# Mutations at the interface of a nanobody with ribonuclease VapC

Target, ribonuclease VapC from Gemmatimonadota: MILVDTSIVIEFARKPTMPVARVVLSRKPAVCGIVLAELYTGVRTDAERTDLEATLRLFGHVPIAEPVWELTGRVSGAMARRGTKIKFQDAAIAATAIHVGLPLWTRDSHFTWVHAEFPELVLFDESDT

Starting nanobody, numbered sequentially along the chain: QVQLVESGGGPVEAGGSLRLSCAASGRTSSIVVMAWFRQAPGKEREFLSVLNWSTGAASIADSVKGRFTMSRDPAKITVYLQMNGLKPEDTAVYYCAALSVTGPLGSDEPNFSLDWGQGTQVTVSS

Co-folded model of the target and the binder:
Amino acid sequence: MILVDTSIVIEFARKPTMPVARVVLSRKPAVCGIVLAELYTGVRTDAERTDLEATLRLFGHVPIAEPVWELTGRVSGAMARRGTKIKFQDAAIAATAIHVGLPLWTRDSHFTWVHAEFPELVLFDESDT
Amino acid sequence: QVQLVESGGGPVEAGGSLRLSCAASGRTSSIVVMAWFRQAPGKEREFLSVLNWSTGAASIADSVKGRFTMSRDPAKITVYLQMNGLKPEDTAVYYCAALSVTGPLGSDEPNFSLDWGQGTQVTVSS
């Protein structure tokens, strides 16, 4: 199973590139509640909601367990001390991936900075499919 | 389940064009993704194209990019593969596939079903 961020879901919904489609057809992608909230924040119309919900049916759900919130604070704080500001949402996504032991699949290069500080965050390499 | 019927294959000369069709029937409301594959004799099945059924957005494999395009007709619950500039190496059986998902939104384990058509033969002569 692979945890995905908002960037991967949007890429599939707008134009399912062959790398993304190959993984979606062969692996079990999943989202956490932060990613769901980000996606629904972007919805402007009922048609967009319908399309999003159809796309989201392909994704499993990973709950954000209570211990993840402490780890989110540790990730966010460590990145801030290094001068590499990241969004709270990204810290929560990274902490979720670490806690559940899933690789994170993303187009956002900020997660390479998180990986450098927290090697337990494994980034999914789509070339490995 | 979803039943898929491919059509539009056949013999064609190199440089020619074909349009493949794949009509879906049965539990079609569960379809989320439609795809085209092909398999030449003695080779593994090759992934050619994919379409997000809800949005109609599609992508094509690099090996056939610029020559093949995928589209849909939602009223007919049908996808197409337009194949231009055909080459002898395009000779294969072409398969349509549908990925269906059932169960509630937000399931921990979505219930996936991947259904395949019987295939349609494309033979490109030099």
């Amino acid at each position: 199973m692979i945890l995905v961020d908002t960037s991967i879901v949007i890429e599939f919904a707008r134009k399912p590139t062959m790398p993304v489609a190959r993984v979606v057809l062969s692996r079990k992608p999943a989202v956490c509640g932060i990613v769901l909230a980000e996606l629904y924040t972007g919805v402007r119309t009922d048609a967009e909601r319908t399309d999003l919900e159809a796309t989201l049916r392909l994704f499993g759900h990973v709950p954000i367990a209570e211990p993840v919130w402490e780890l989110t604070g540790r990730v966010s704080g460590a990145m801030a001390r290094r001068g590499t500001k990241i969004k709270f949402q990204d810290a929560a996504i990274a902490a979720t991936a670490i806690h559940v032991g899933l690789p994170l699949w993303t187009r956002d290069s900020h997660f390479t900075w998180v990986h450098a500080e927290f090697p337990e965050l494994v980034l999914f390499d789509e070339s490995d499919t | 389940q979803v039943q898929l019927v491919e059509s539009g294959g056949g013999p064609v000369e190199a440089g020619g064009s074909l349009r493949l069709s794949c009509a879906a029937s049965g539990r079609t409301s569960s379809i989320v993704v439609m795809a085209w594959f092909r398999q030449a004799p003695g080779k593994e099945r090759e992934f050619l194209s994919v379409l997000n059924w809800s949005t109609g957005a599609a992508s094509i494999a690099d090996s056939v990019k610029g020559r093949f395009t995928m589209s849909r007709d939602p009223a007919k619950i049908t996808v197409y593969l337009q194949m231009n500039g055909l080459k002898p190496e395009d000779t294969a059986v072409y398969y349509c596939a549908a990925l269906s998902v059932t169960g509630p939104l937000g399931s921990d384990e979505p219930n996936f079903s991947l259904d395949w058509g019987q295939g349609t033969q494309v033979t490109v002569s030099s």

All structures and binding effects were computed, not measured, and may be mistaken.

## CDR loop contacts with the target helices

The p.Asn52Tyr + p.Leu105Asp candidate was predicted to bind far less tightly than the baseline, here the starting nanobody. In the binder, CDR2 Asn52 had rested against target Pro16 and hydrogen-bonded to target Thr55, while CDR3 Leu105 had lain against target Glu53, Leu56 and Arg57. The candidate could not be placed reliably on the target. Crowding by tyrosine, or a new negative charge near Glu53, may have been responsible.

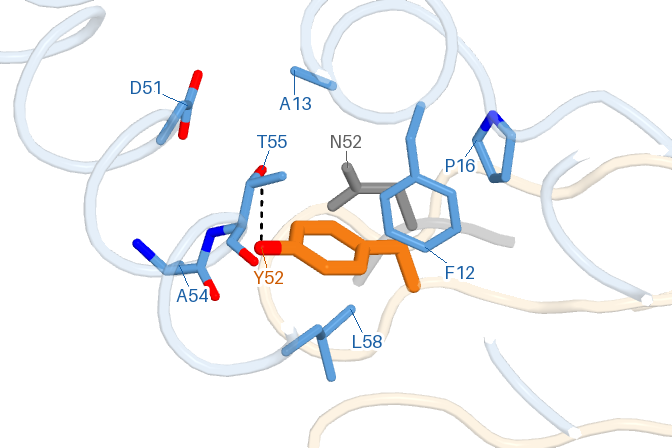
Binder p.Asn52Tyr, with the old side chain in gray, the new one in orange and target residues, including Pro16 and Thr55, in blue. Only one of the repeated predictions is pictured each time, with dashes for its possible hydrogen bonds; the discussion ignores those that don't recur across predictions.

For this binder, p.Val32Tyr + p.Glu109Val greatly hindered predicted binding. Binder Val32 in CDR1 had touched target Leu58, whereas Glu109 in CDR3 had no consistent partner. No dependable complex emerged, so poor accommodation of the larger ring beside Leu58 remained a conjecture.

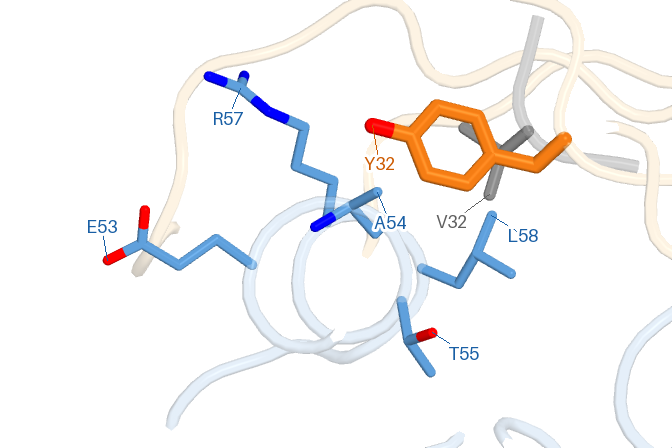
Binder p.Val32Tyr near target Ala54, Arg57 and Leu58.

For p.Ser59Leu + p.Gly106Asn, the computed affinity declined. Binder Ser59 in CDR2 had hydrogen-bonded to the backbone of target Pro16 and contacted Thr17 and Met18, while CDR3 Gly106 had only grazed target His61. The new binding geometry was uncertain, but leucine has no hydroxyl to offer the backbone, which may have contributed.

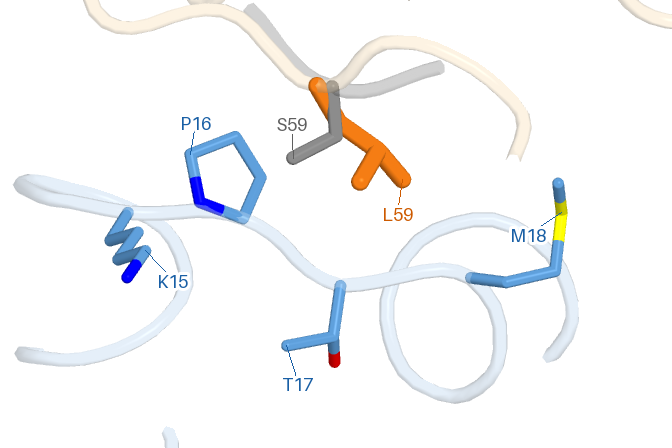
Binder p.Ser59Leu beside target Lys15, Pro16, Thr17 and Met18.

The modelled interface after p.Val50Ala + p.Leu105Phe was much less stable. Binder Val50 in CDR2 had covered target Pro16 and Ala21, and the shorter alanine could have left a gap there. The CDR3 mutation introduced a ring where leucine had met target Glu53, Leu56 and Arg57. No reliable arrangement was found, and the two effects could not be separated.

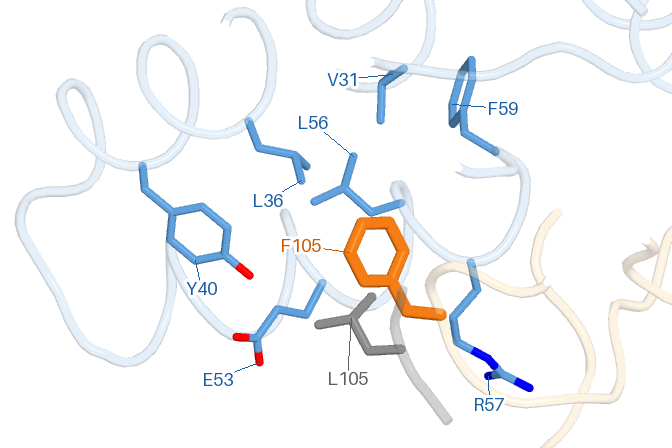
Binder p.Leu105Phe among target Tyr40, Glu53, Leu56 and Arg57.

The p.Val33Ala + p.Asn52Asp candidate was expected to bind far more weakly than the baseline. Binder Val33 in CDR1 had leaned on target Phe12. Alanine offered less nonpolar surface, and aspartate put a charge where the binder's neutral Asn52 had met target Pro16 and Thr55. Either might have been costly, but there was no trustworthy structure to examine. The starting nanobody remained the baseline.

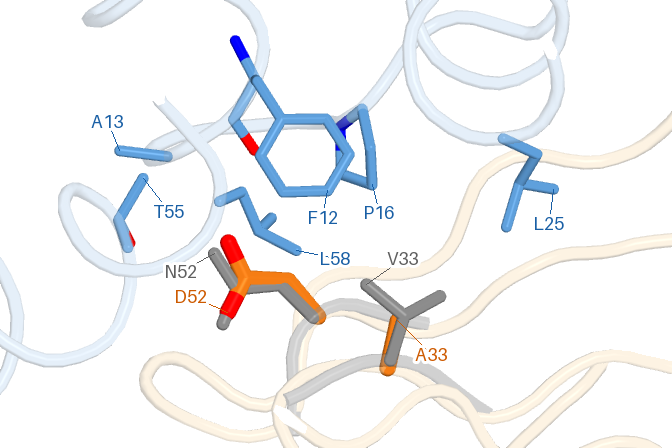
Binder p.Val33Ala + p.Asn52Asp, laid onto the baseline pose, with target Phe12, Pro16 and Thr55.

## The surfaces around target Leu58 and Pro16

In the predictions, p.Ala58Ser + p.Phe112Trp helped binding greatly. Binder Phe112 in CDR3 had contacted target Leu58. Tryptophan kept that contact, reached target Lys28 and Pro29, and hydrogen-bonded to the Leu58 backbone, consistent with its larger ring and its NH donor. Binder position 58 in CDR2 only brushed target Lys15 and Pro16 before and after. The contacts thus pointed to tryptophan, although neither mutation was tested alone. Both entered the new baseline.

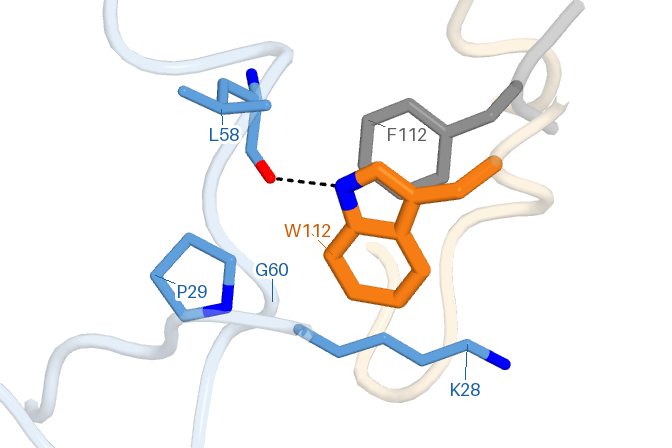
Binder p.Phe112Trp with target Lys28, Pro29, Leu58 and Gly60.

For p.Asn52Arg + p.Leu105Phe, the predicted affinity held steady. In the updated baseline, binder Asn52 made only glancing contacts. Arginine lay against target Ala13 and Pro16, formed a salt bridge with Asp51, and hydrogen-bonded to Thr55 and the Ala13 backbone. Binder Phe105 kept target Glu53 and Leu56 but lost Arg57, and binder Ser59 gained target Thr17. The cost of stripping water from arginine may have offset its new bonds. The pair was not retained.

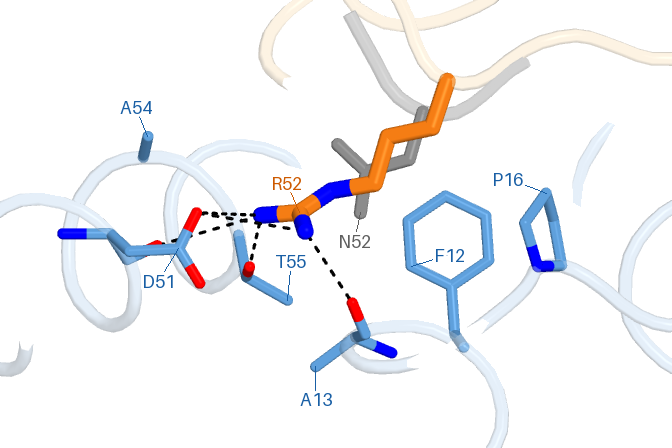
Binder p.Asn52Arg near target Ala13, Pro16, Asp51 and Thr55.

After p.Val33Tyr + p.Pro110Leu, the interface was predicted to be far less stable. Binder Val33 had adjoined target Phe12, and CDR3 Pro110 had sat on target Gly60. Tyrosine may have been a poor fit, or losing proline may have loosened the loop. Without a credible placement, neither idea could be checked.

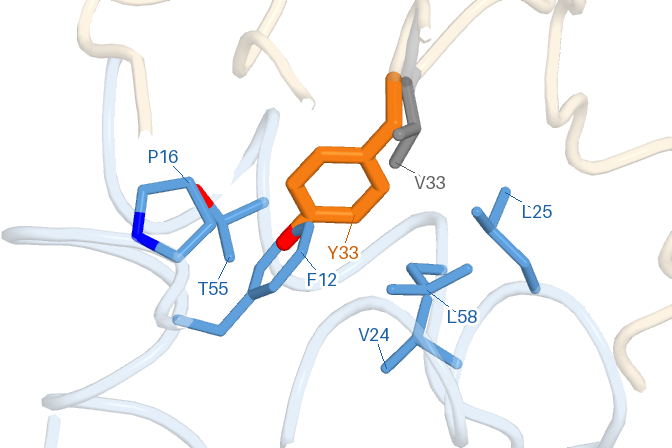
Binder p.Val33Tyr, superimposed on the baseline pose, with target Phe12, Val24, Leu25 and Leu58.

The p.Asn52Arg + p.Ala57Arg candidate was computed to bind about as tightly as the baseline. Binder Arg52 again formed a salt bridge with target Asp51, bonded to Thr55 and touched Pro16, this time also bonding to the Asp51 backbone. In CDR2, Arg57 settled against target Lys15, which alanine had only skimmed. Among other shifts, the hydrogen bond to target Arg57 passed from the backbone of binder Val101 to that of Gly103, and binder Trp112 lost target Lys28 and Pro29. Gains and losses may have cancelled, and the baseline was kept.

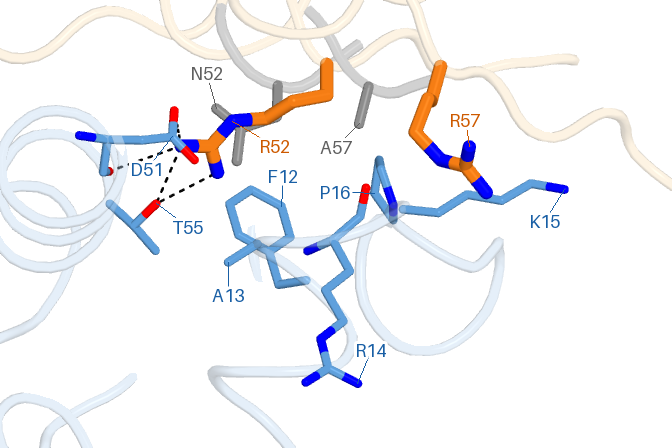
Binder p.Asn52Arg + p.Ala57Arg with target Lys15, Pro16, Asp51 and Thr55.

## The interface rim and target Leu25

For this binder, p.Asp108Glu + p.Leu114Ile, both in CDR3, was predicted to be binding-neutral. Binder Asp108 had made faint contact with target Met1, Gly60 and His61, and the longer glutamate reached target Pro63. Binder position 114 scarcely met target Leu25 with either side chain. These conservative changes appeared too peripheral to matter and were not adopted.

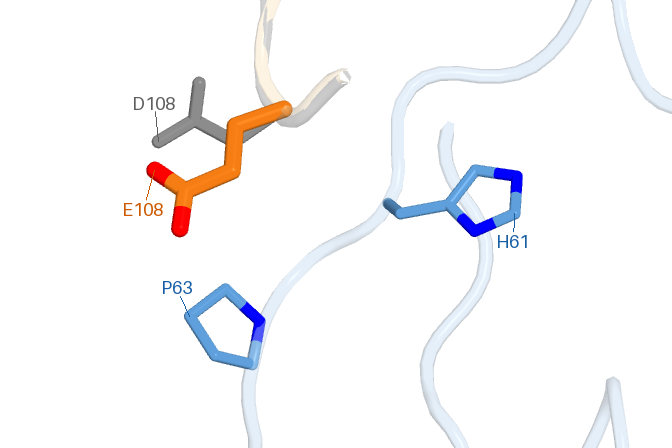
Binder p.Asp108Glu beside target His61 and Pro63.

For p.Val50Ile + p.Thr55Asn, the modelled affinity was essentially unchanged. Binder Ile50 kept target Pro16 and Ala21 and added Leu25. In CDR2, Asn55 preserved threonine's hydrogen bond to the target Ala13 backbone but lost its contact with Asp51. A small gain in packing plausibly balanced a small loss, and the baseline stood.

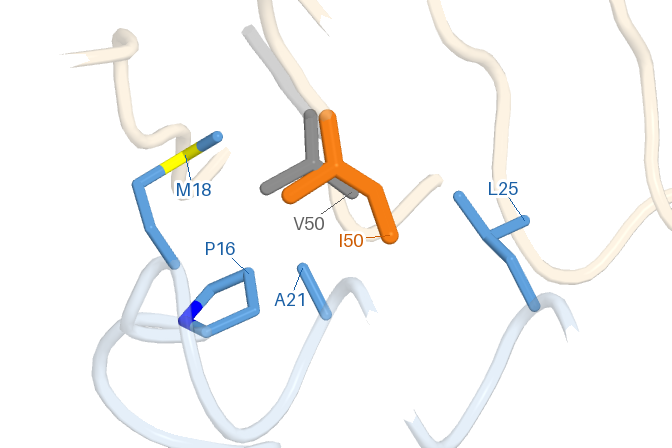
Binder p.Val50Ile with target Pro16, Met18, Ala21 and Leu25.

## CDR2 and the target segment from Phe12 to Met18

The computed interface after p.Asn52Phe + p.Ser59Gln was much less stable. Binder Asn52 had lightly touched target Phe12, Ala13, Pro16 and Thr55, and binder Ser59 had bonded to the Pro16 backbone. A rigid ring might not have fitted the first site, and glutamine might have been too long for the second. The candidate's orientation was too uncertain to tell.

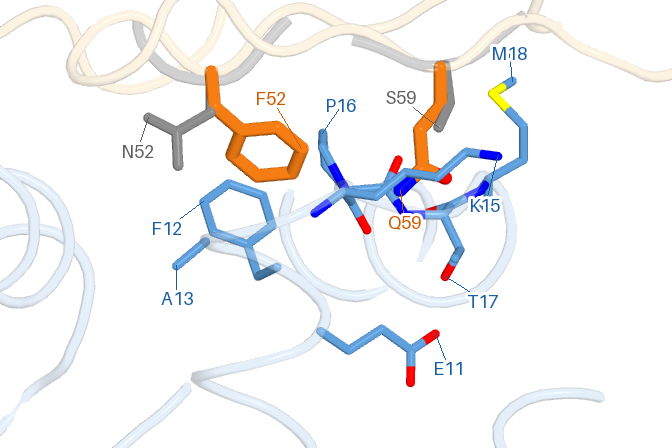
Binder p.Asn52Phe + p.Ser59Gln, laid onto the baseline pose, with target Phe12, Ala13, Pro16 and Met18.

The p.Ser30Tyr + p.Ser59Tyr candidate was predicted to bind far less tightly than the baseline. Binder position 30 in CDR1 remained in marginal contact with target Arg57. Binder Tyr59 spread over target Pro16, Thr17 and Met18 but lacked serine's backbone hydrogen bond. Although binder Ala57 gained Pro16, binder Phe47, Val50 and Leu99 lost target Arg22, Pro16 and Leu25, respectively. Added bulk may have displaced the surrounding interface.

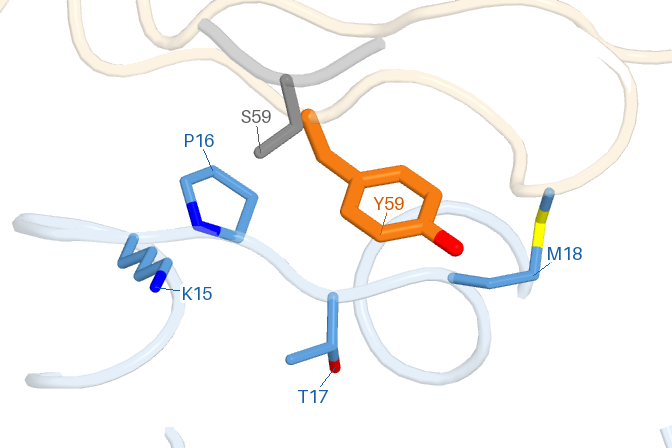
Binder p.Ser59Tyr beside target Lys15, Pro16, Thr17 and Met18.

For this binder, p.Asn52Leu + p.Leu105Phe helped predicted binding. Binder Leu52 fitted against target Phe12, Ala13 and Pro16, a nonpolar patch that asparagine had merely grazed. Binder Phe105 held target Glu53 and Leu56 while giving up Arg57, and binder Pro110 gained target Phe59. The neutral p.Asn52Arg + p.Leu105Phe candidate differed only at position 52, so leucine was favored over arginine there, probably because it matched the nonpolar surface. The contribution of Phe105 remained unresolved. Both mutations were carried into the baseline.

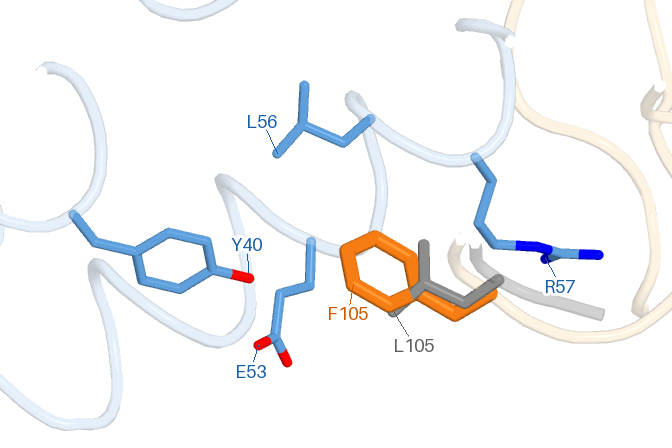
Binder p.Leu105Phe with target Tyr40, Glu53, Leu56 and Arg57.

For p.Val33Trp + p.Ser59Asp, the predicted affinity fell sharply. Binder Trp33 kept target Phe12 and extended to Ala21 and Val24. Binder Asp59 touched target Thr17 and Met18 and bonded to the backbone of Met18 instead of Pro16. Other contacts appeared, including binder Phe105 with target Leu36, but binder Leu52 lost target Phe12 and Ala13, and binder Leu99 lost target Leu25. The new contacts seemed to come at the expense of more useful ones, and the pair was not retained.

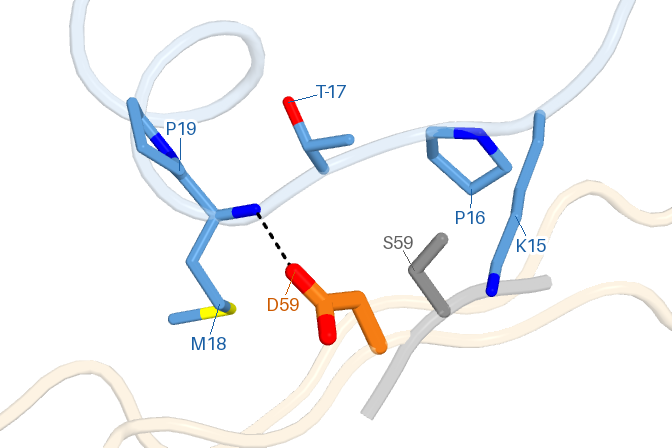
Binder p.Ser59Asp near target Pro16, Thr17, Met18 and Pro19.

## The whole interface

The best design carried p.Asn52Leu + p.Ala58Ser + p.Leu105Phe + p.Phe112Trp. Its interface was modelled with confidence, and it was predicted to bind far better than the starting nanobody.

Final sequence: QVQLVESGGGPVEAGGSLRLSCAASGRTSSIVVMAWFRQAPGKEREFLSVLLWSTGASSIADSVKGRFTMSRDPAKITVYLQMNGLKPEDTAVYYCAALSVTGPFGSDEPNWSLDWGQGTQVTVSS

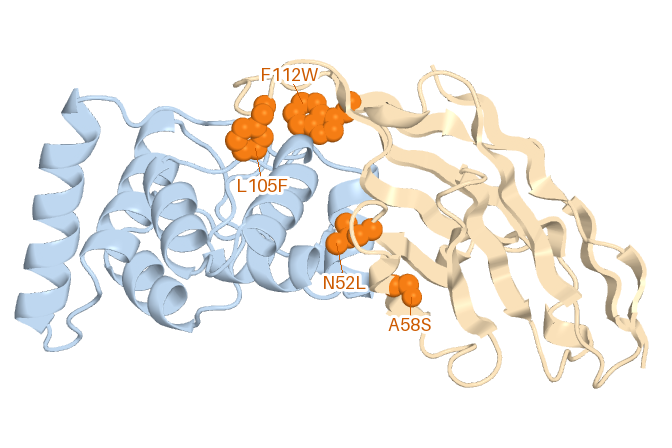
The final complex, with the target in pale blue, the binder in pale orange and side chains that differ from the start as orange spheres.

The predictions favored a largely nonpolar binding face, secured by hydrogen bonds to the target backbone. Around target Phe12, Pro16, Ala21 and Leu25, they favored leucine at binder position 52, valine at 33 and valine or isoleucine at 50, alongside framework Phe37 and Phe47. They also favored a small serine at binder position 59, bonded to the target Pro16 backbone. Around target Leu58, the preferred design used binder Trp112 for both packing and a backbone bond, supported by Val32, Leu99, Val101 and Pro110. Leucine or phenylalanine at binder position 105 covered target Glu53 and Leu56.

The predictions argued against replacing binder Val33 or Ser59, and against an aromatic residue or aspartate at position 52. Every such candidate fared worse, although each carried two mutations, which left individual blame uncertain. Candidates that added a salt bridge to target Asp51 or made conservative changes at the rim brought no predicted gain. Added contact was most promising when the surrounding nonpolar packing and the hydrogen bond from binder Ser59 stayed intact.